The target was a CGGC domain-containing protein from Bilophila: MKVGIIRCQQTEDLCPGTGDFAAVEKKSGAFETLGDCTIVGFVSCGGCPGSKAIARAQALMDRGAQAIALATCITKGNPSGFPCPNRDSILQALRKKCKEVSVLEYTH

The starting minibinder was: GEEEEREIYREIFKHEERFVKKAIEFLGDGNRRAARLARRAYEALRRAIERGEASERVSDEVHELMREVFRLLAGTGFRERWFAAQ

Computed backbone of the complex, before any changes:
Amino acid sequence: MKVGIIRCQQTEDLCPGTGDFAAVEKKSGAFETLGDCTIVGFVSCGGCPGSKAIARAQALMDRGAQAIALATCITKGNPSGFPCPNRDSILQALRKKCKEVSVLEYTH
Amino acid sequence: GEEEEREIYREIFKHEERFVKKAIEFLGDGNRRAARLARRAYEALRRAIERGEASERVSDEVHELMREVFRLLAGTGFRERWFAAQ
């Protein structure tokens, strides 16, 4: 399964995404039940308020992503300690825009 | 289409507007600089919503304001209060 990952832009200095890649490699977290996955893209949300994440998800889909995952930095707040304030609205928008792919609510 | 995309951006911007409004209320008189920046972000969001300009292009302006607002809210406990109230 080809997976596109969207991460929090505010945490890029703290988190280079190694946990997201490790979760895919080890088939852990959100990837436990998805079979073999390949990361086809890893891009930030584009910044607050997060609306660019929607266009970026479309770009990932256009390039073969079969699932779009919001990284745990957005949805659970690791490692910043705070989830994105707009996490629920971004998820809702992704589900409306990306109807033909799986939307994963976290990575690890 | 275009109408659905416009509504998606509008809903995201309205949610951020609510967050910033609560941030302004939280900051009150305790941090005038942070409150002033948050009010600028709030007005930019309101303008974009009212003009039907809640789009990818407008996100860059809002992002730069919100970078500073988040930096000034760091360590204040506001994010924790926001998620506790959701």

All structures and binding effects here are model predictions, and experiments might show otherwise.

The first variant, with tyrosine in place of Phe70 in the binder's third helix, was predicted to improve binding and became the running best. The starting design could not be placed reliably on the target, whereas Tyr70 now lay against the target's Gln10, Cys48 and Pro85. A hydroxyl-bearing ring may have suited this partly polar patch.

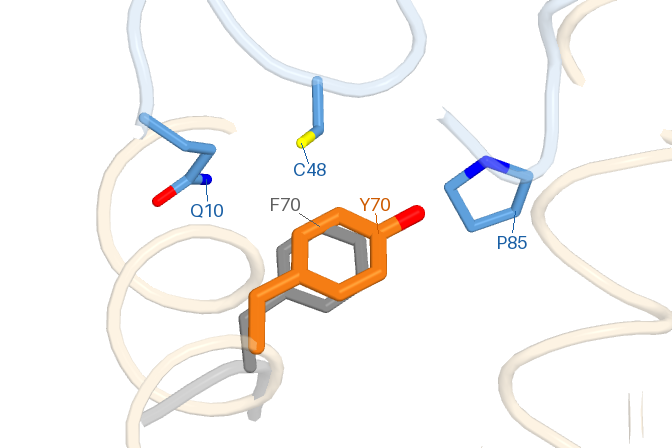
Tyrosine (orange) in place of Phe70 (gray), with the target's Gln10, Cys48 and Pro85 (blue). Here and below, any dashes link polar atoms that lie close in one sampled model; the text counts only contacts that most of the models share.

Leucine in place of Glu56, in the same helix, was also predicted to bind better and was kept. Glutamate had rested on the target's Ala55, while leucine met its Ser51 and Lys52, perhaps favoring the lysine's hydrocarbon stem. The binder's Ile12 also reached the target's Ala93.

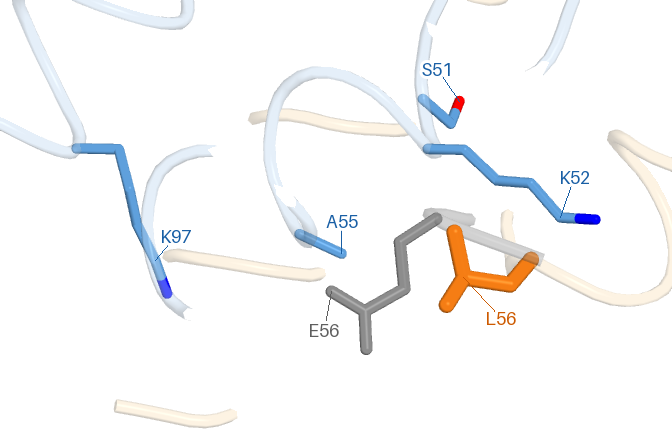
Leucine in place of Glu56, with the target's Ser51, Lys52 and Ala55.

Glutamine in place of Glu11, alanine in place of Arg79 and proline in place of Glu80 were together predicted to impair binding and were dropped. Position 11, in the first helix, only grazed the target either way. In the fourth helix, position 79 traded the target's Pro85 for Phe82, and position 80 lost Phe82. Proline may also have strained that helix, but no edit was isolated.

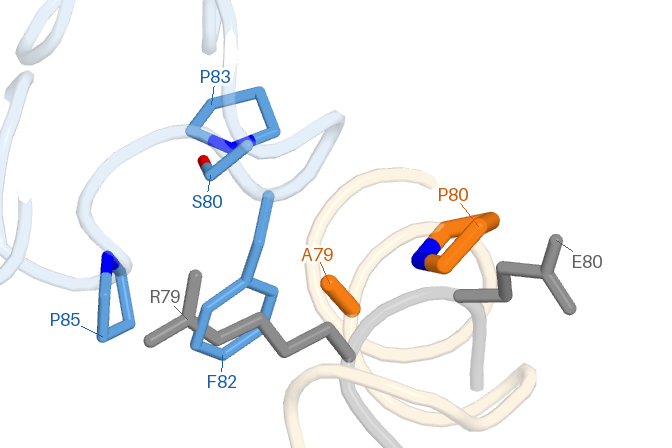
Alanine in place of Arg79 and proline in place of Glu80, with the target's Phe82 and Pro85.

With asparagine in place of Ser59 and serine in place of His63, the design was more likely to bind, by the model, and both third-helix edits stayed. Ser59 had merely brushed the target's Pro49 and Ser51; asparagine settled against both and hydrogen-bonded to the backbone of Gly50 and Ser51. Ser63 preserved histidine's bond to the target's Cys48 backbone. Compact polar side chains seemed to suit this glycine-rich stretch, where the main chain was accessible.

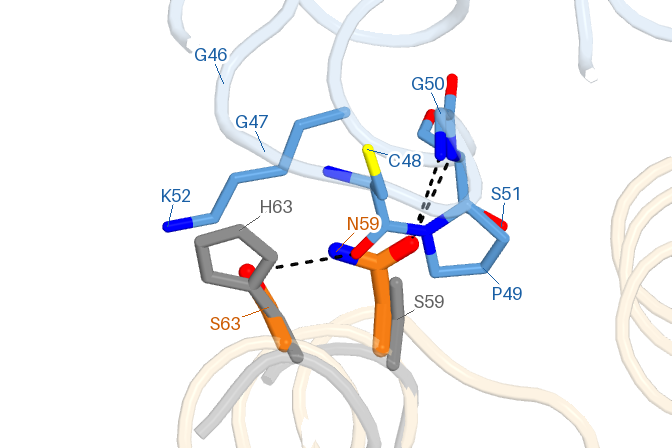
Asparagine in place of Ser59 and serine in place of His63, with the target's Gly46 through Lys52.

Aspartate in place of Asn59, with phenylalanine in place of Tyr70, was predicted to bind far worse and was discarded. Aspartate still bonded to the target's Ser51 but lost the Gly50 backbone, and phenylalanine lost the target's Gln10. Either a charge against the loop or the missing hydroxyl could have been costly.

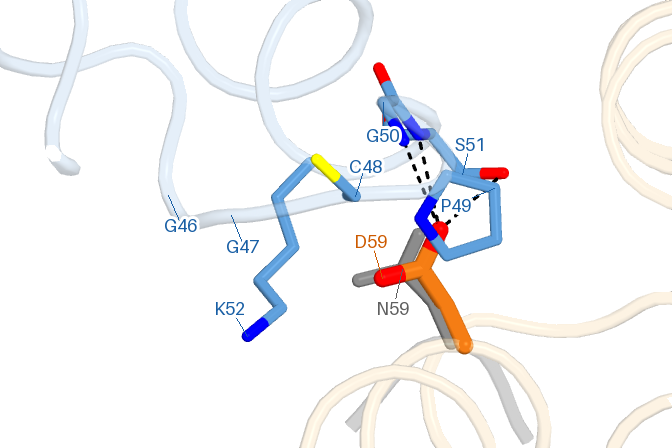
Aspartate in place of Asn59, with the target's Gly46 through Lys52.

Aspartate in place of Glu5, in the first helix, was predicted to improve binding and joined the running best. Both acids formed a salt bridge with the target's Lys97, so the contacts did not explain the gain.

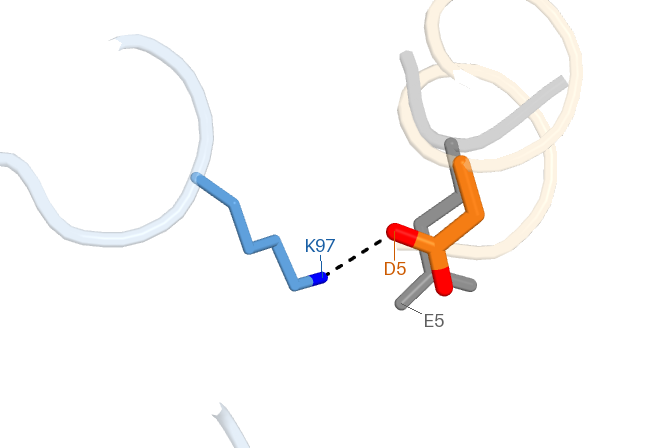
Aspartate in place of Glu5, with the target's Lys97.

Farther along that helix, alanine in place of His15 and glutamine in place of Glu16 left predicted binding about the same and were not kept. Alanine gave up histidine's hydrogen bonds to the target's Pro85 backbone and Asn86, while position 16 engaged Asn86 more fully. Loss and gain may have cancelled.

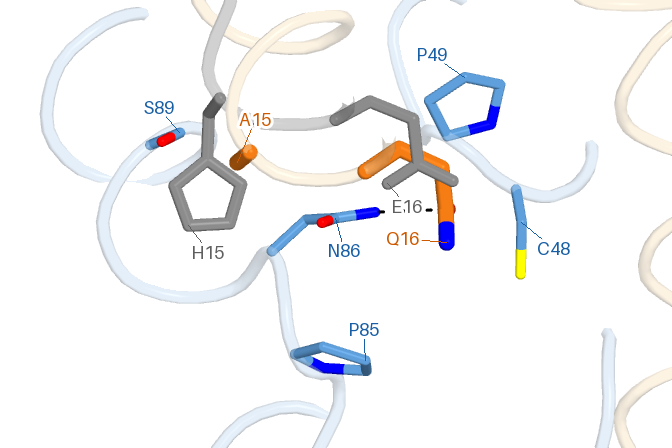
Alanine in place of His15 and glutamine in place of Glu16, with the target's Pro49, Pro85 and Asn86.

Glutamine in place of Glu16, glutamate in place of Lys22 and valine in place of Ala41 likewise made little predicted difference, and the running best stood. Like glutamate, glutamine touched the target's Pro49 and bonded to Asn86, suggesting that the charge was dispensable. Positions 22 and 41, in the first and second helices, made no lasting contact with the target.

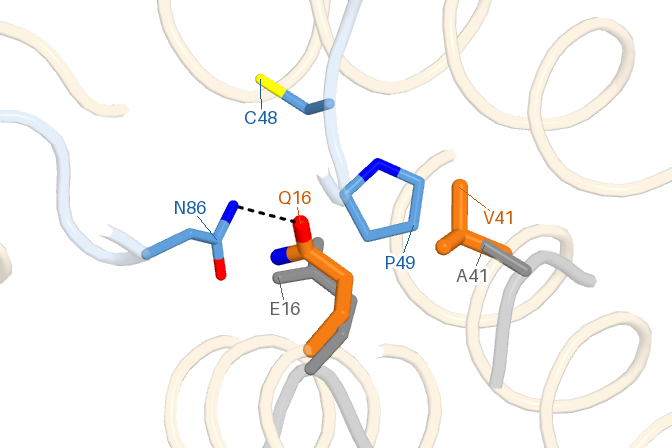
Glutamine in place of Glu16 and valine in place of Ala41, with the target's Cys48, Pro49 and Asn86.

A variant with glycine in place of Arg10 and alanine in place of Phe83 was less likely to bind, by the model, and was set aside. The fourth-helix phenylalanine had leaned on the target's Pro83 and Pro85, which alanine did not reach. Position 10 had no persistent target partner, but glycine might have loosened the first helix, so either edit could have been responsible.

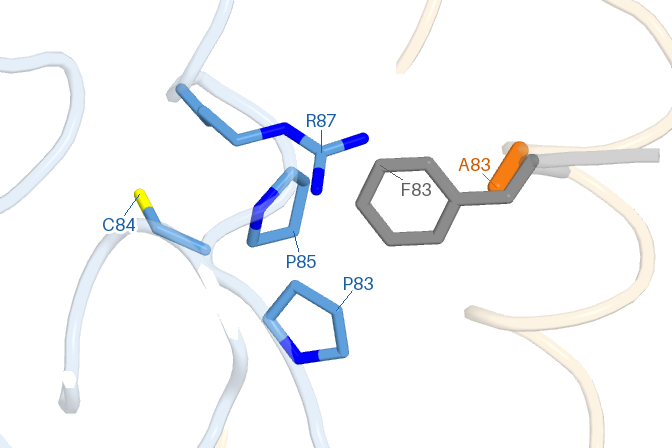
Alanine in place of Phe83, with the target's Pro83 and Pro85.

Lysine in place of Ile12 was predicted to impair binding and was rejected. This first-helix isoleucine had nestled among the target's nonpolar Pro49, Ile54 and Ala93. With lysine the binder docked differently, forming salt bridges to the target's Glu12 and Asp13, probably because the original patch accommodated a charge poorly.

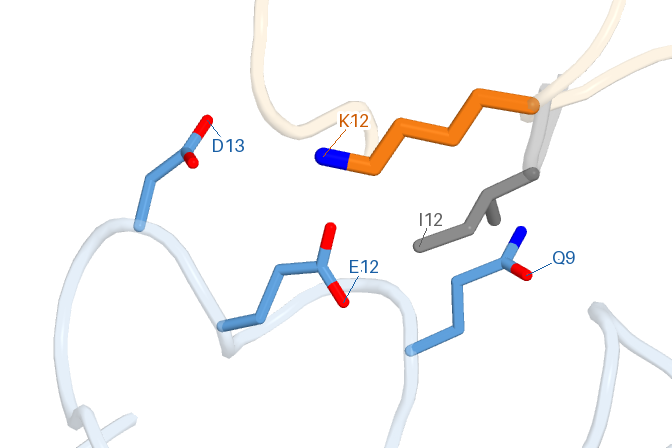
Lysine in place of Ile12, with the old binder overlaid on the new pose beside the target's Gln9, Glu12 and Asp13.

Alanine in place of His15, glutamine in place of Glu16 and valine in place of Ala41 were together predicted to bind better, and all were carried forward. Again histidine's hydrogen bonds vanished and Gln16 engaged the target's Asn86. Only Val41 distinguished this variant from the earlier neutral pair, yet it had no stable target contact and had brought no gain alongside Gln16 and Glu22. The contacts left the advantage unexplained.

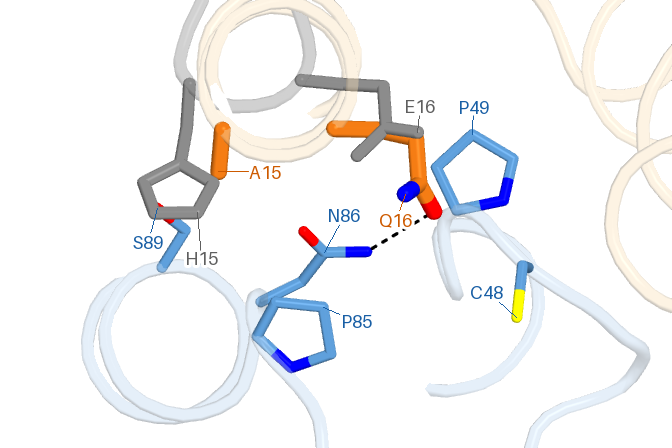
Alanine in place of His15 and glutamine in place of Glu16, with the target's Pro49, Asn86 and Ser89.

Phenylalanine in place of Gln16, with alanine in place of Phe83, was predicted to improve binding and gave the new running best. Phe16 lost a side-chain hydrogen bond to the target's Asn86 but covered Cys48 as well as Pro49 and Asn86. Ala83 relinquished the target's Phe82, Pro83 and Pro85, while the binder's Ile8 and Ile12 regained the target's Ile54 and Ala93, respectively. Better seating of the first helix may have outweighed the loss.

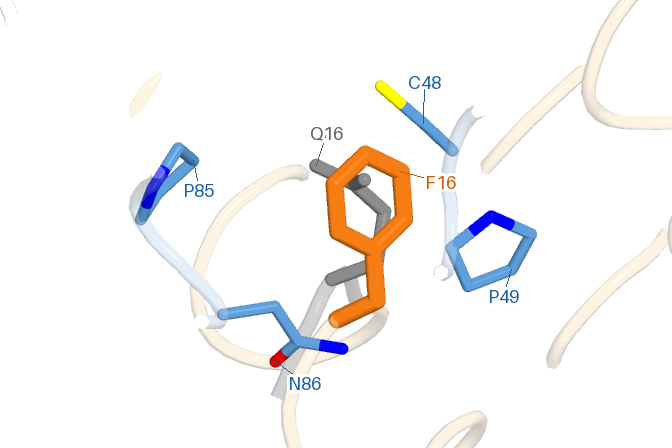
Phenylalanine in place of Gln16, with the target's Cys48, Pro49 and Asn86.

Glutamate in place of Asp5, histidine in place of Ala15 and glutamate in place of Asn59 made the design far less likely to bind, by the model, and none was retained. His15 and Glu59 added hydrogen bonds to the target's backbone, but position 5 lost its salt bridge, and the binder's isoleucines slipped off the target's Ile54 and Ala93. The extra bonds apparently could not compensate.

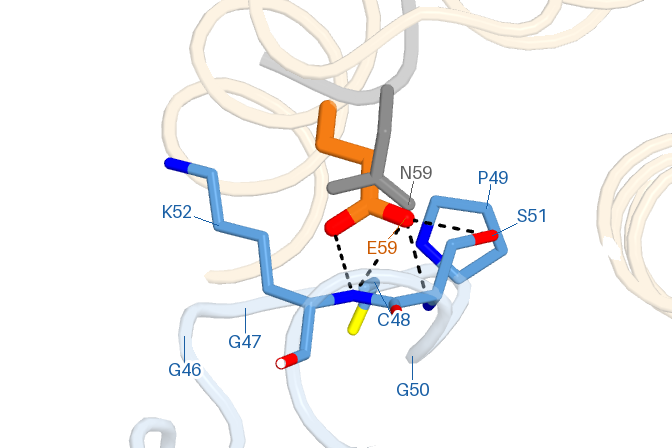
Glutamate in place of Asn59, with the target's Gly46 through Lys52.

Asparagine in place of Asp5 left predicted binding essentially unchanged, so aspartate stayed. A hydrogen bond to the target's Lys97 replaced the salt bridge, suggesting that a short polar group sufficed without a charge.

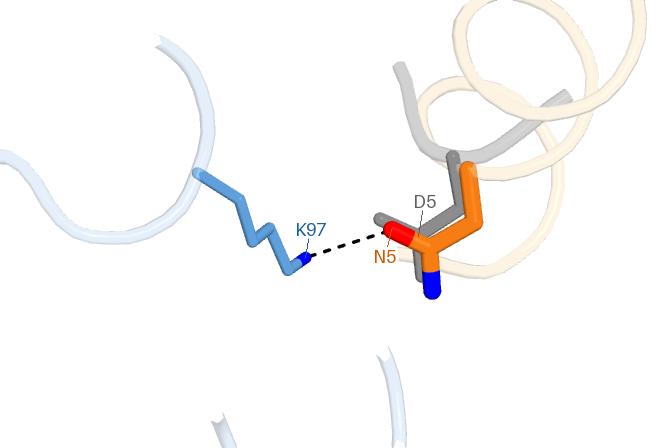
Asparagine in place of Asp5, with the target's Lys97.

Glutamine in place of both Phe16 and Lys22 was predicted to bind about equally well and was not adopted. Gln16 exchanged contact with the target's Cys48 for another hydrogen bond to Asn86, and position 22 remained without a partner. This cast doubt on crediting the ring alone for the earlier gain.

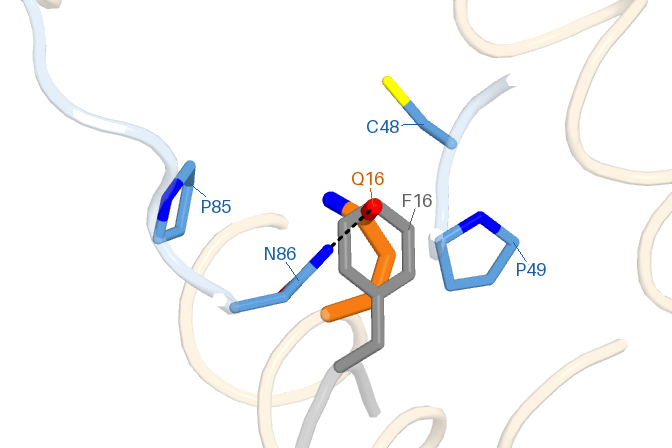
Glutamine in place of Phe16, with the target's Cys48, Pro49 and Asn86.

Tyrosine in place of Asp5 and phenylalanine in place of Ile12 were predicted to impair binding severely and were discarded. Both rings touched more of the target, but the salt bridge to its Lys97 disappeared, and the binder's Leu56 and Asn59 no longer rested on the target's Ser51. The added bulk may have disturbed the fit of both helices.

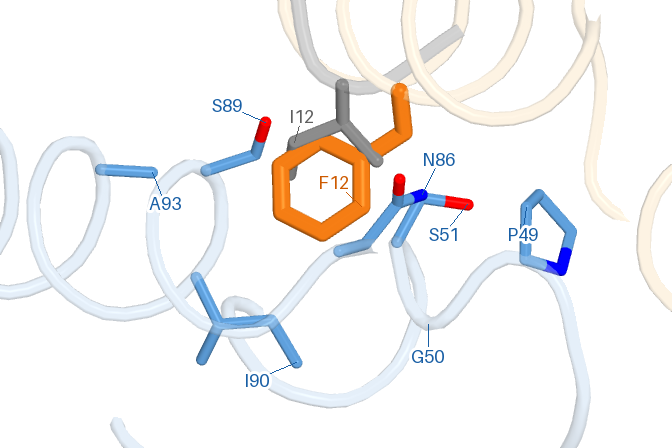
Phenylalanine in place of Ile12, with the target's Pro49, Ser51, Ile90 and Ala93.

With glutamine in place of Ser63, the design was predicted to bind far worse, and serine stayed. Glutamine reached the target's Gln10 and still bonded to the Cys48 backbone, but the direct bond between the two main chains there was lost, as was the backbone bond from the binder's Phe16 to the target's Asn86. Serine's small size probably allowed a closer approach.

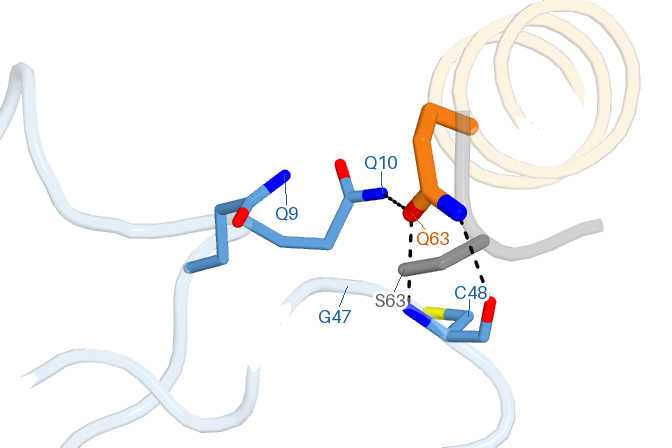
Glutamine in place of Ser63, with the old binder overlaid on the new pose beside the target's Gln10, Gly47 and Cys48.

The overall best design carried Asp5, Ala15, Phe16, Val41, Leu56, Asn59, Ser63, Tyr70 and Ala83. It had a confidently modelled interface and was predicted to bind far better than the start: GEEEDREIYREIFKAFERFVKKAIEFLGDGNRRAARLARRVYEALRRAIERGEASLRVNDEVSELMREVYRLLAGTGFRERWAAAQ

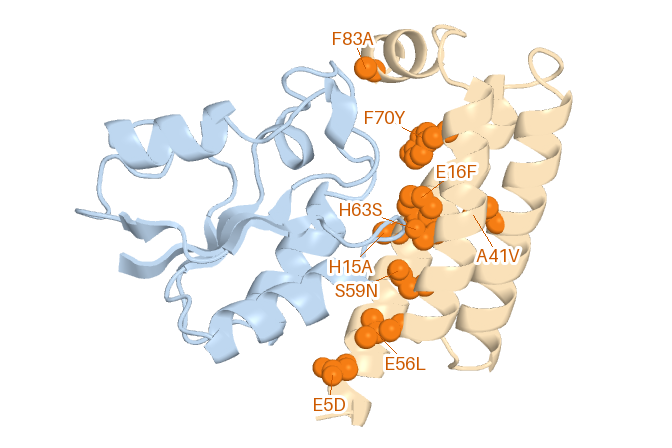
The final complex, with the target pale blue, the binder pale orange and side chains that differ from the start as orange spheres.

The predictions favored a binder whose first and third helices closed around the target's Gly47 to Lys52. On the first helix, that meant a short polar residue at position 5 for the target's Lys97, aliphatic residues at 8 and 12 for its Ile54 and Ala93, and phenylalanine or glutamine at 16 for its Pro49 and Asn86. On the third, it meant leucine at 56, compact neutral hydrogen-bonding residues at 59 and 63 for the target's backbone, and tyrosine at 70 for its Gln10. The binder's Tyr70, Phe78, Arg79 and Trp82 gathered around the target's Phe82. The predictions disfavored lysine at 12 and glutamine at 63 and, less certainly because they came with other edits, acids at 59, aromatic rings at 5 and 12, and glycine or proline within the helices.